# Editing a minibinder against GrlR

Target sequence: MQMVDGFWTAVFKGGAGQEHGVVVFTKGKIFGGDSVHTYIGNYEGEPNIKGKIAVHQFASGPNVMGVRGDYEIEFKSEKVQDKNIEAQGQQVGNPGNRLLIRLTRQADLP

Starting binder: MNLSEIFGEAAMSALFELARFLQKIPDEDVIREIAREFREELKRLGPEGLHEIVKSLIEKYKKYAEN

Predicted starting complex, target first:
Amino acid sequence: MQMVDGFWTAVFKGGAGQEHGVVVFTKGKIFGGDSVHTYIGNYEGEPNIKGKIAVHQFASGPNVMGVRGDYEIEFKSEKVQDKNIEAQGQQVGNPGNRLLIRLTRQADLP
Amino acid sequence: MNLSEIFGEAAMSALFELARFLQKIPDEDVIREIAREFREELKRLGPEGLHEIVKSLIEKYKKYAEN
């Protein structure tokens, strides 16, 4: 079990707004979503993590990065604590489109 | 709780269930295959199929899980 493994709530801040979601880290994989998108990805490293997230739009609604449809994000943590993670991300293929990520742990995994 | 809240809660419960199941799988190659199948099925069925996808994957791969 890696240090970051768990169930987290997320605040995403991008060029087009701020939204909330949920994220689960488990054994190098990321699963999550919000009311409009699913997140599926991977992470590596400890204590700091980096990875990629595929974002799939399944409904109409706001997108913090101003992107319509499907896209990928690369991210890297800047601060990792037991209950808080701060990270930055950027759109793959459009690195000027950036995202601030703040995670708060809601539960451990067994 | 309204239907949209219940639907969102069910999706999150399914993701948590998958995560707990993956913690029981010692073989990293099996975990990678589960993740690949999950991504493919989710793309095909969409988020409304999430619960059934997770349930199907757990059943298919339970023989690789440790108690």

The target is GrlR, a type III secretion negative regulator from an Acidobacteriota bacterium, possibly just one domain of it. The site combines hydrophobic strand residues (V22, V24, F31, I40), a glycine pair (G32, G33) and charged groups (K27, K29, D34). All structures and binding effects here are computed estimates that await experimental testing.

Each trial edits the best design so far, called the parent sequence. The first parent is a 67-residue helical minibinder with no reliable placement on GrlR, so its residues have no assignable contacts.

## 1. What do L18F, Q23D, I31A and A35M do?

Binder helix 1 gains an aromatic ring and an acid, while helix 2 shrinks at 31 and grows at 35.

Prediction: The effect is negative. The binder still lacks a dependable pose, so no contact explains the loss.

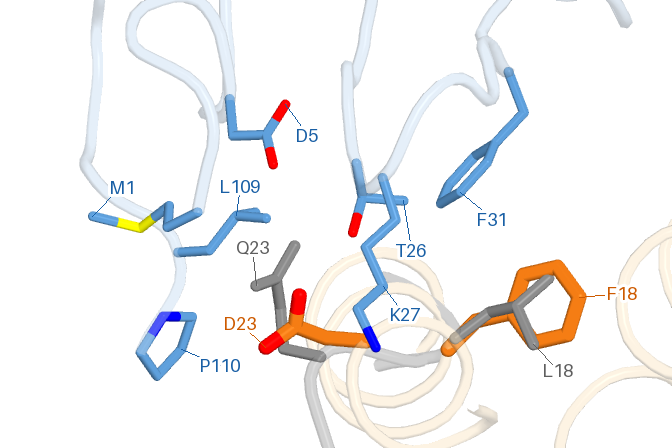
Binder edits Q23D and L18F with target T26, K27, F31 and L109; old side chains are gray, new ones orange and target residues blue. Throughout, dashed lines are the polar contacts of just the one model drawn; the text goes by what most predictions agree on, which may be fewer bonds.

## 2. How do A19Q, R20K, I31V and A35R fare?

Two binder alanines become long polar residues, alongside conservative swaps at 20 and 31.

Prediction: The combination is computed to be unfavorable. Placement stays uncertain, leaving the cause open.

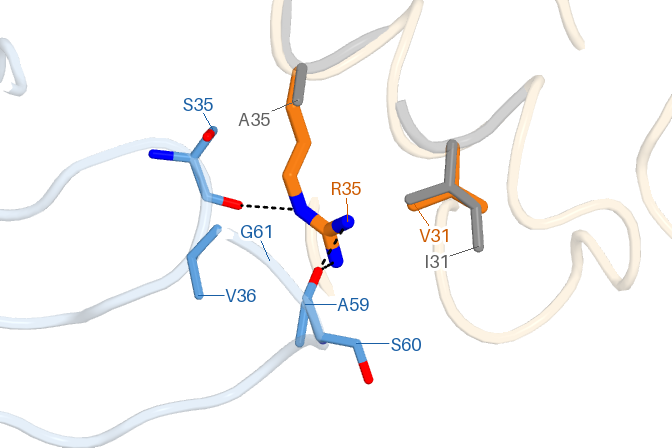
Binder edits A35R and I31V with target S35, V36 and A59, the old binder overlaid on the new pose.

## 3. What follows from L18A, R20M, I31M and P47F?

Binder helix 1 loses bulk and a positive charge, helix 2 gains a flexible methionine, and helix 3 trades proline for phenylalanine.

Prediction: Modelled affinity falls. None of the new side chains finds an identifiable partner.

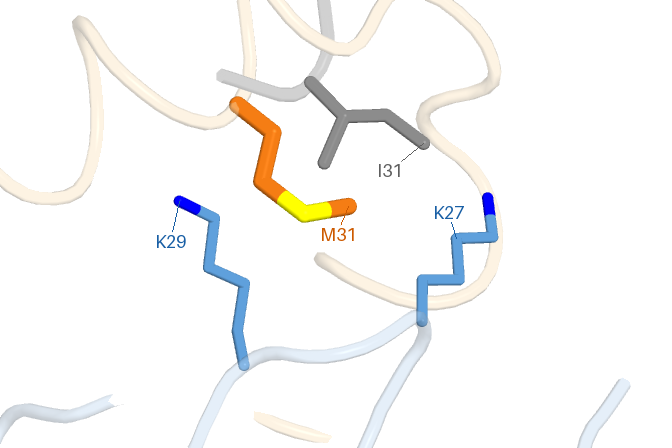
Binder edit I31M with target K27 and K29.

## 4. What about A19L, L22E, F38A and L42V?

Binder position 19 grows, 22 becomes acidic, and two hydrophobic residues in helix 2 shrink.

Prediction: These edits are expected to be deleterious. Removing so much hydrophobic bulk might weaken helix packing, though no pose is firm enough to check.

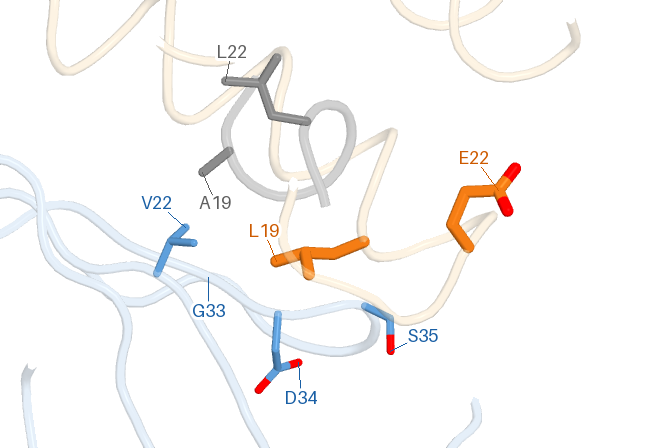
Binder edits A19L and L22E with target V22, G33, D34 and S35, the old binder overlaid on the new pose.

## 5. What comes of F16H, I25V, I31A and F38N?

Both phenylalanines give way to polar residues, and isoleucines in a binder loop and helix 2 are shortened.

Prediction: The computed effect is negative. Less nonpolar surface is available to bury, a possible cost that cannot be tied to particular contacts.

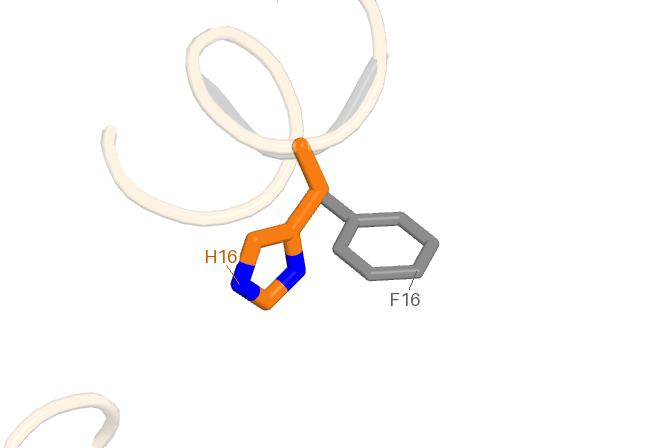
Binder edit F16H, the old binder overlaid on the new pose, with no target residue close enough to draw.

## 6. How do M12L, L18W and P47F play out?

Binder helix 1 takes a branched leucine and a bulky tryptophan, and helix 3 gains a ring.

Prediction: Estimated affinity falls. The added aromatic surface does not settle the binder onto GrlR.

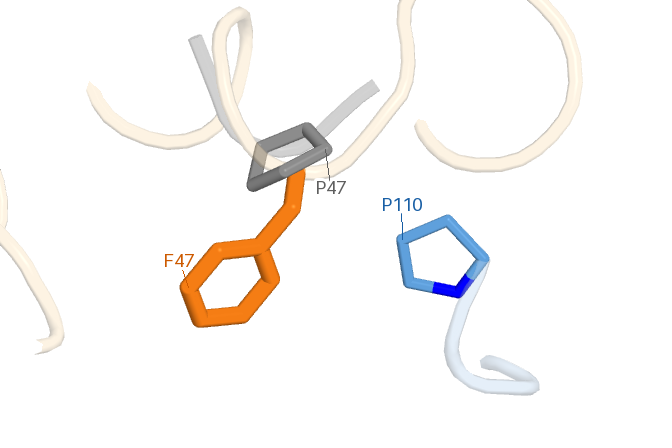
Binder edit P47F with target P110, the old binder overlaid on the new pose.

## 7. What do R20L, I25V and F38W change?

The binder swaps a helix 1 charge for leucine, trims a loop residue and enlarges a ring in helix 2.

Prediction: This set is computed to be unfavorable, with no trustworthy interface to show why.

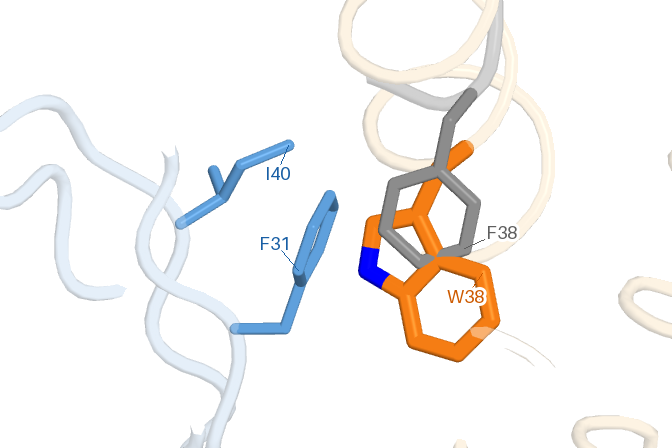
Binder edit F38W with target F31 and I40.

## 8. What happens with M12L, P26Q and I31S?

A hydrophobic swap in binder helix 1 joins the removal of a rigid loop proline and a small polar residue in helix 2.

Prediction: The modelled effect is negative. A looser loop could contribute, but the binding geometry remains unresolved.

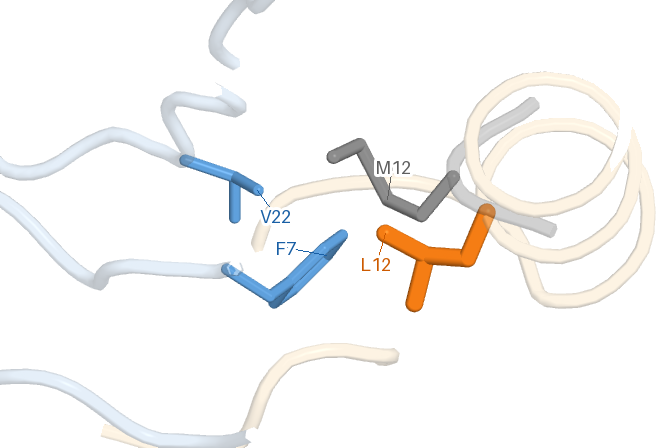
Binder edit M12L with target F7 and V22.

## 9. Where do Q23D, V30K and H51F lead?

Binder helices 1 and 2 receive opposite charges, and helix 3 becomes more hydrophobic.

Prediction: The trio is expected to be deleterious. Neither new charge can be assigned a partner on GrlR.

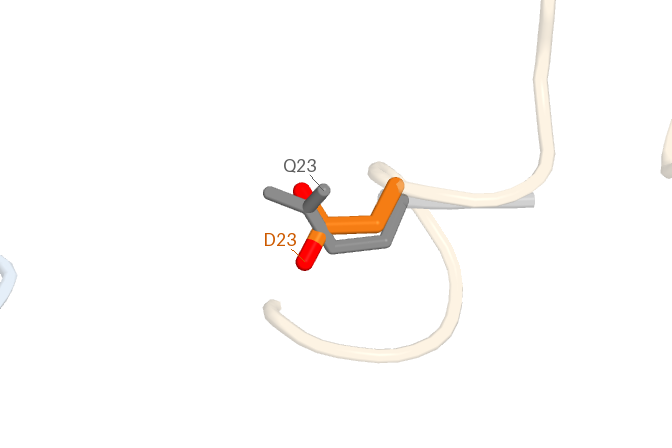
Binder edit Q23D, the old binder overlaid on the new pose, with no target residue close enough to draw.

## 10. How do L18V, L22I, R39W and P47Q perform?

Two leucines in binder helix 1 become beta-branched, an arginine in helix 2 turns aromatic, and helix 3 loses its proline.

Prediction: Computed affinity falls. Beta-branched residues generally suit helices less well than leucine, one possible reason in the absence of reliable contacts.

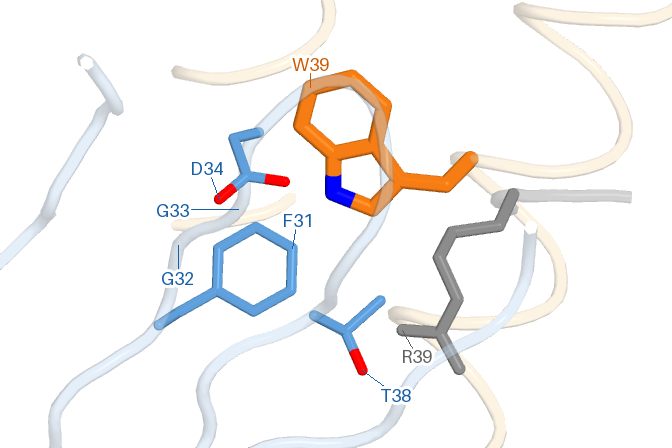
Binder edit R39W with target F31, G33, D34 and T38, the old binder overlaid on the new pose.

## 11. What results from Q23D, V30I, I34V and A35E?

The binder gains two acids, while valine and isoleucine trade places in helix 2.

Prediction: The estimated effect is negative, again without a settled pose. Q23D has now appeared in three losing sets, but never alone.

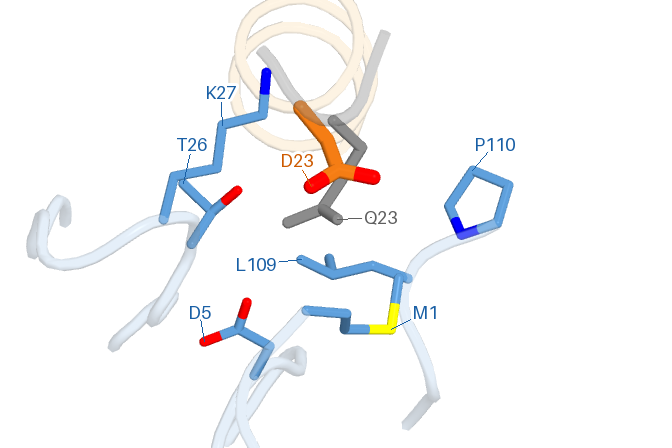
Binder edit Q23D with target T26, K27, L109 and P110.

## 12. What do L15A, F16H and I31L bring?

Adjacent residues in binder helix 1 become less hydrophobic, and isoleucine in helix 2 becomes its isomer.

Prediction: The change is computed to be unfavorable. As in trial 5, lost nonpolar surface may matter, but the binder cannot be positioned well enough to tell.

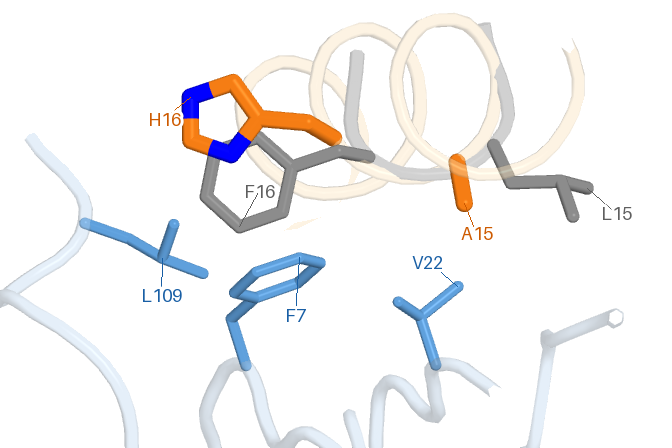
Binder edits F16H and L15A with target F7, V22 and L109, the old binder overlaid on the new pose.

## 13. What is the effect of R20Q, P26F and I31Q?

Neutral amides enter binder helices 1 and 2, and the loop between them gains an aromatic ring.

Prediction: Expected affinity falls. No dependable contacts emerge to account for it.

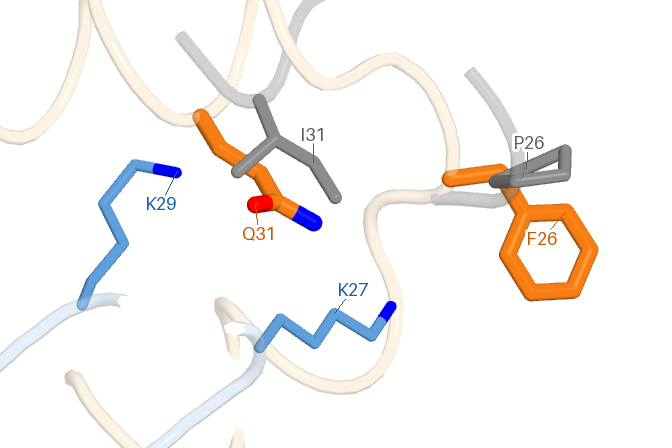
Binder edits I31Q and P26F with target K27 and K29.

## 14. How do M12F, R20V and R39F turn out?

All three edits put hydrophobic side chains on binder helices 1 and 2, removing two positive charges.

Prediction: They are expected to be deleterious together. The extra hydrophobicity leaves the binder without a defined seat, so the starting design remains the parent sequence.

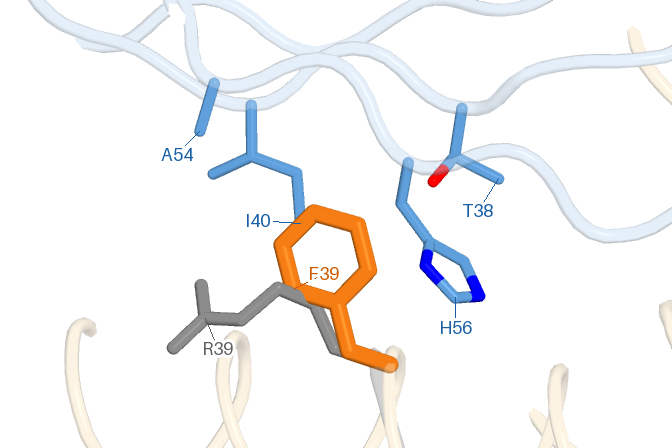
Binder edit R39F with target T38, I40 and H56, the old binder overlaid on the new pose.

## 15. What happens with I6W, I31V, R32D and A35M?

Tryptophan enters the binder's N-terminal loop. Helix 2 shrinks at 31, reverses charge at 32 and lengthens at 35. None of the old residues has known contacts.

Prediction: The modelled interface improves greatly, and all four edits pass into the new parent sequence.

Binder W6 lies against target G33, D34 and S35 and hydrogen bonds to the D34 backbone. Glycine has no side chain, which plausibly lets the broad ring approach the strand. Binder V31 rests against target K27 and K29, while binder D32 forms a salt bridge with K29, a lysine the old arginine would tend to repel. Binder M35 reaches target K29, F31 and I40, probably covering nonpolar surface that alanine could not.

No edit can take sole credit. A35M and I31V appeared in losing sets in trials 1 and 2, so their value may depend on the edits around them.

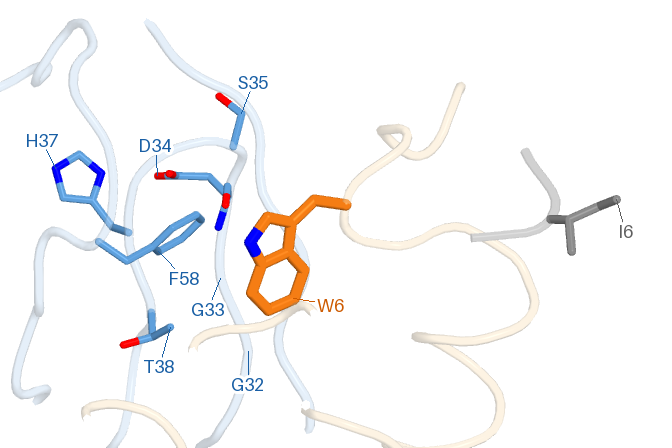
Binder edit I6W with target G32, G33, D34, S35 and H37, the old binder overlaid on the new pose.

## 16. What follows from E28D, R39A and I58V?

All three shorten a binder side chain. In helix 2, E28 forms a salt bridge with target K27, and R39 leans on target I40. I58, in helix 3, makes no lasting contact with GrlR.

Prediction: Computed affinity rises, and all three edits are kept.

Binder D28 retains the salt bridge, A39 still touches target I40, and V58 remains without a steady partner. Elsewhere, binder S4 now meets target S35. Shorter side chains may make the same contacts while giving up less flexibility, but these similar contacts do not clearly explain the gain or single out an edit.

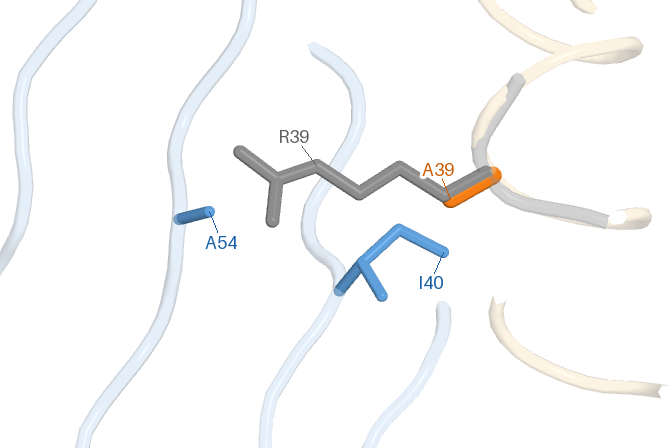
Binder edit R39A with target I40 and A54.

## What this target wants

The best design overall comes from trial 16. It carries I6W, E28D, I31V, R32D, A35M, R39A and I58V, has a confidently modelled interface, and is predicted to be far better than the start.

Final binder: MNLSEWFGEAAMSALFELARFLQKIPDDDVVDEIMREFAEELKRLGPEGLHEIVKSLVEKYKKYAEN

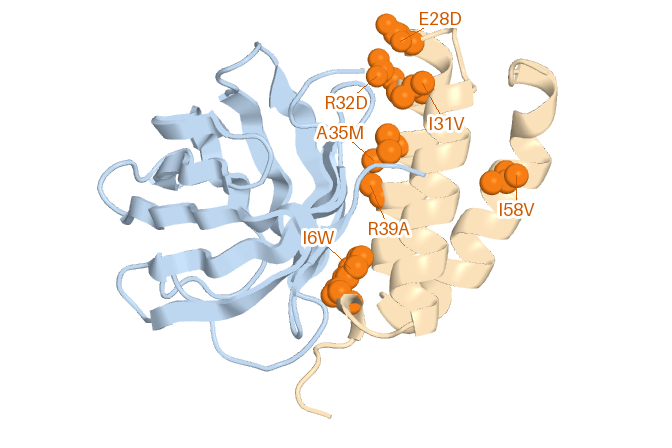
The final complex, with the target pale blue, the binder pale orange and side chains that differ from the start as orange spheres.

The predictions favor a large aromatic hydrogen bond donor at binder position 6. In the final model, W6 covers target V22, G32, G33, D34 and T38 and bonds to the backbones of D34 and H37. Binder F7 adds packing on target G21 and V22.

They also favor a hydrophobic face around target F31, supplied by binder L15, L18, M35 and F38. The last two also touch target I40, as does the small binder A39. Binder L15 reaches target V24, and binder F16 meets target F7, A107 and P110.

At the target's lysines, the models favor acids: binder D28 pairs with K27 and binder D32 with K29, while the compact binder V31 packs against both. The backbone of binder I25 also hydrogen bonds to target K27.

The predictions argue against stripping hydrophobic bulk from binder positions 15, 16 and 38, putting positive charge opposite the lysines, or adding aromatic rings without a matching surface. These cautions are inferences, since every trial changes several residues at once.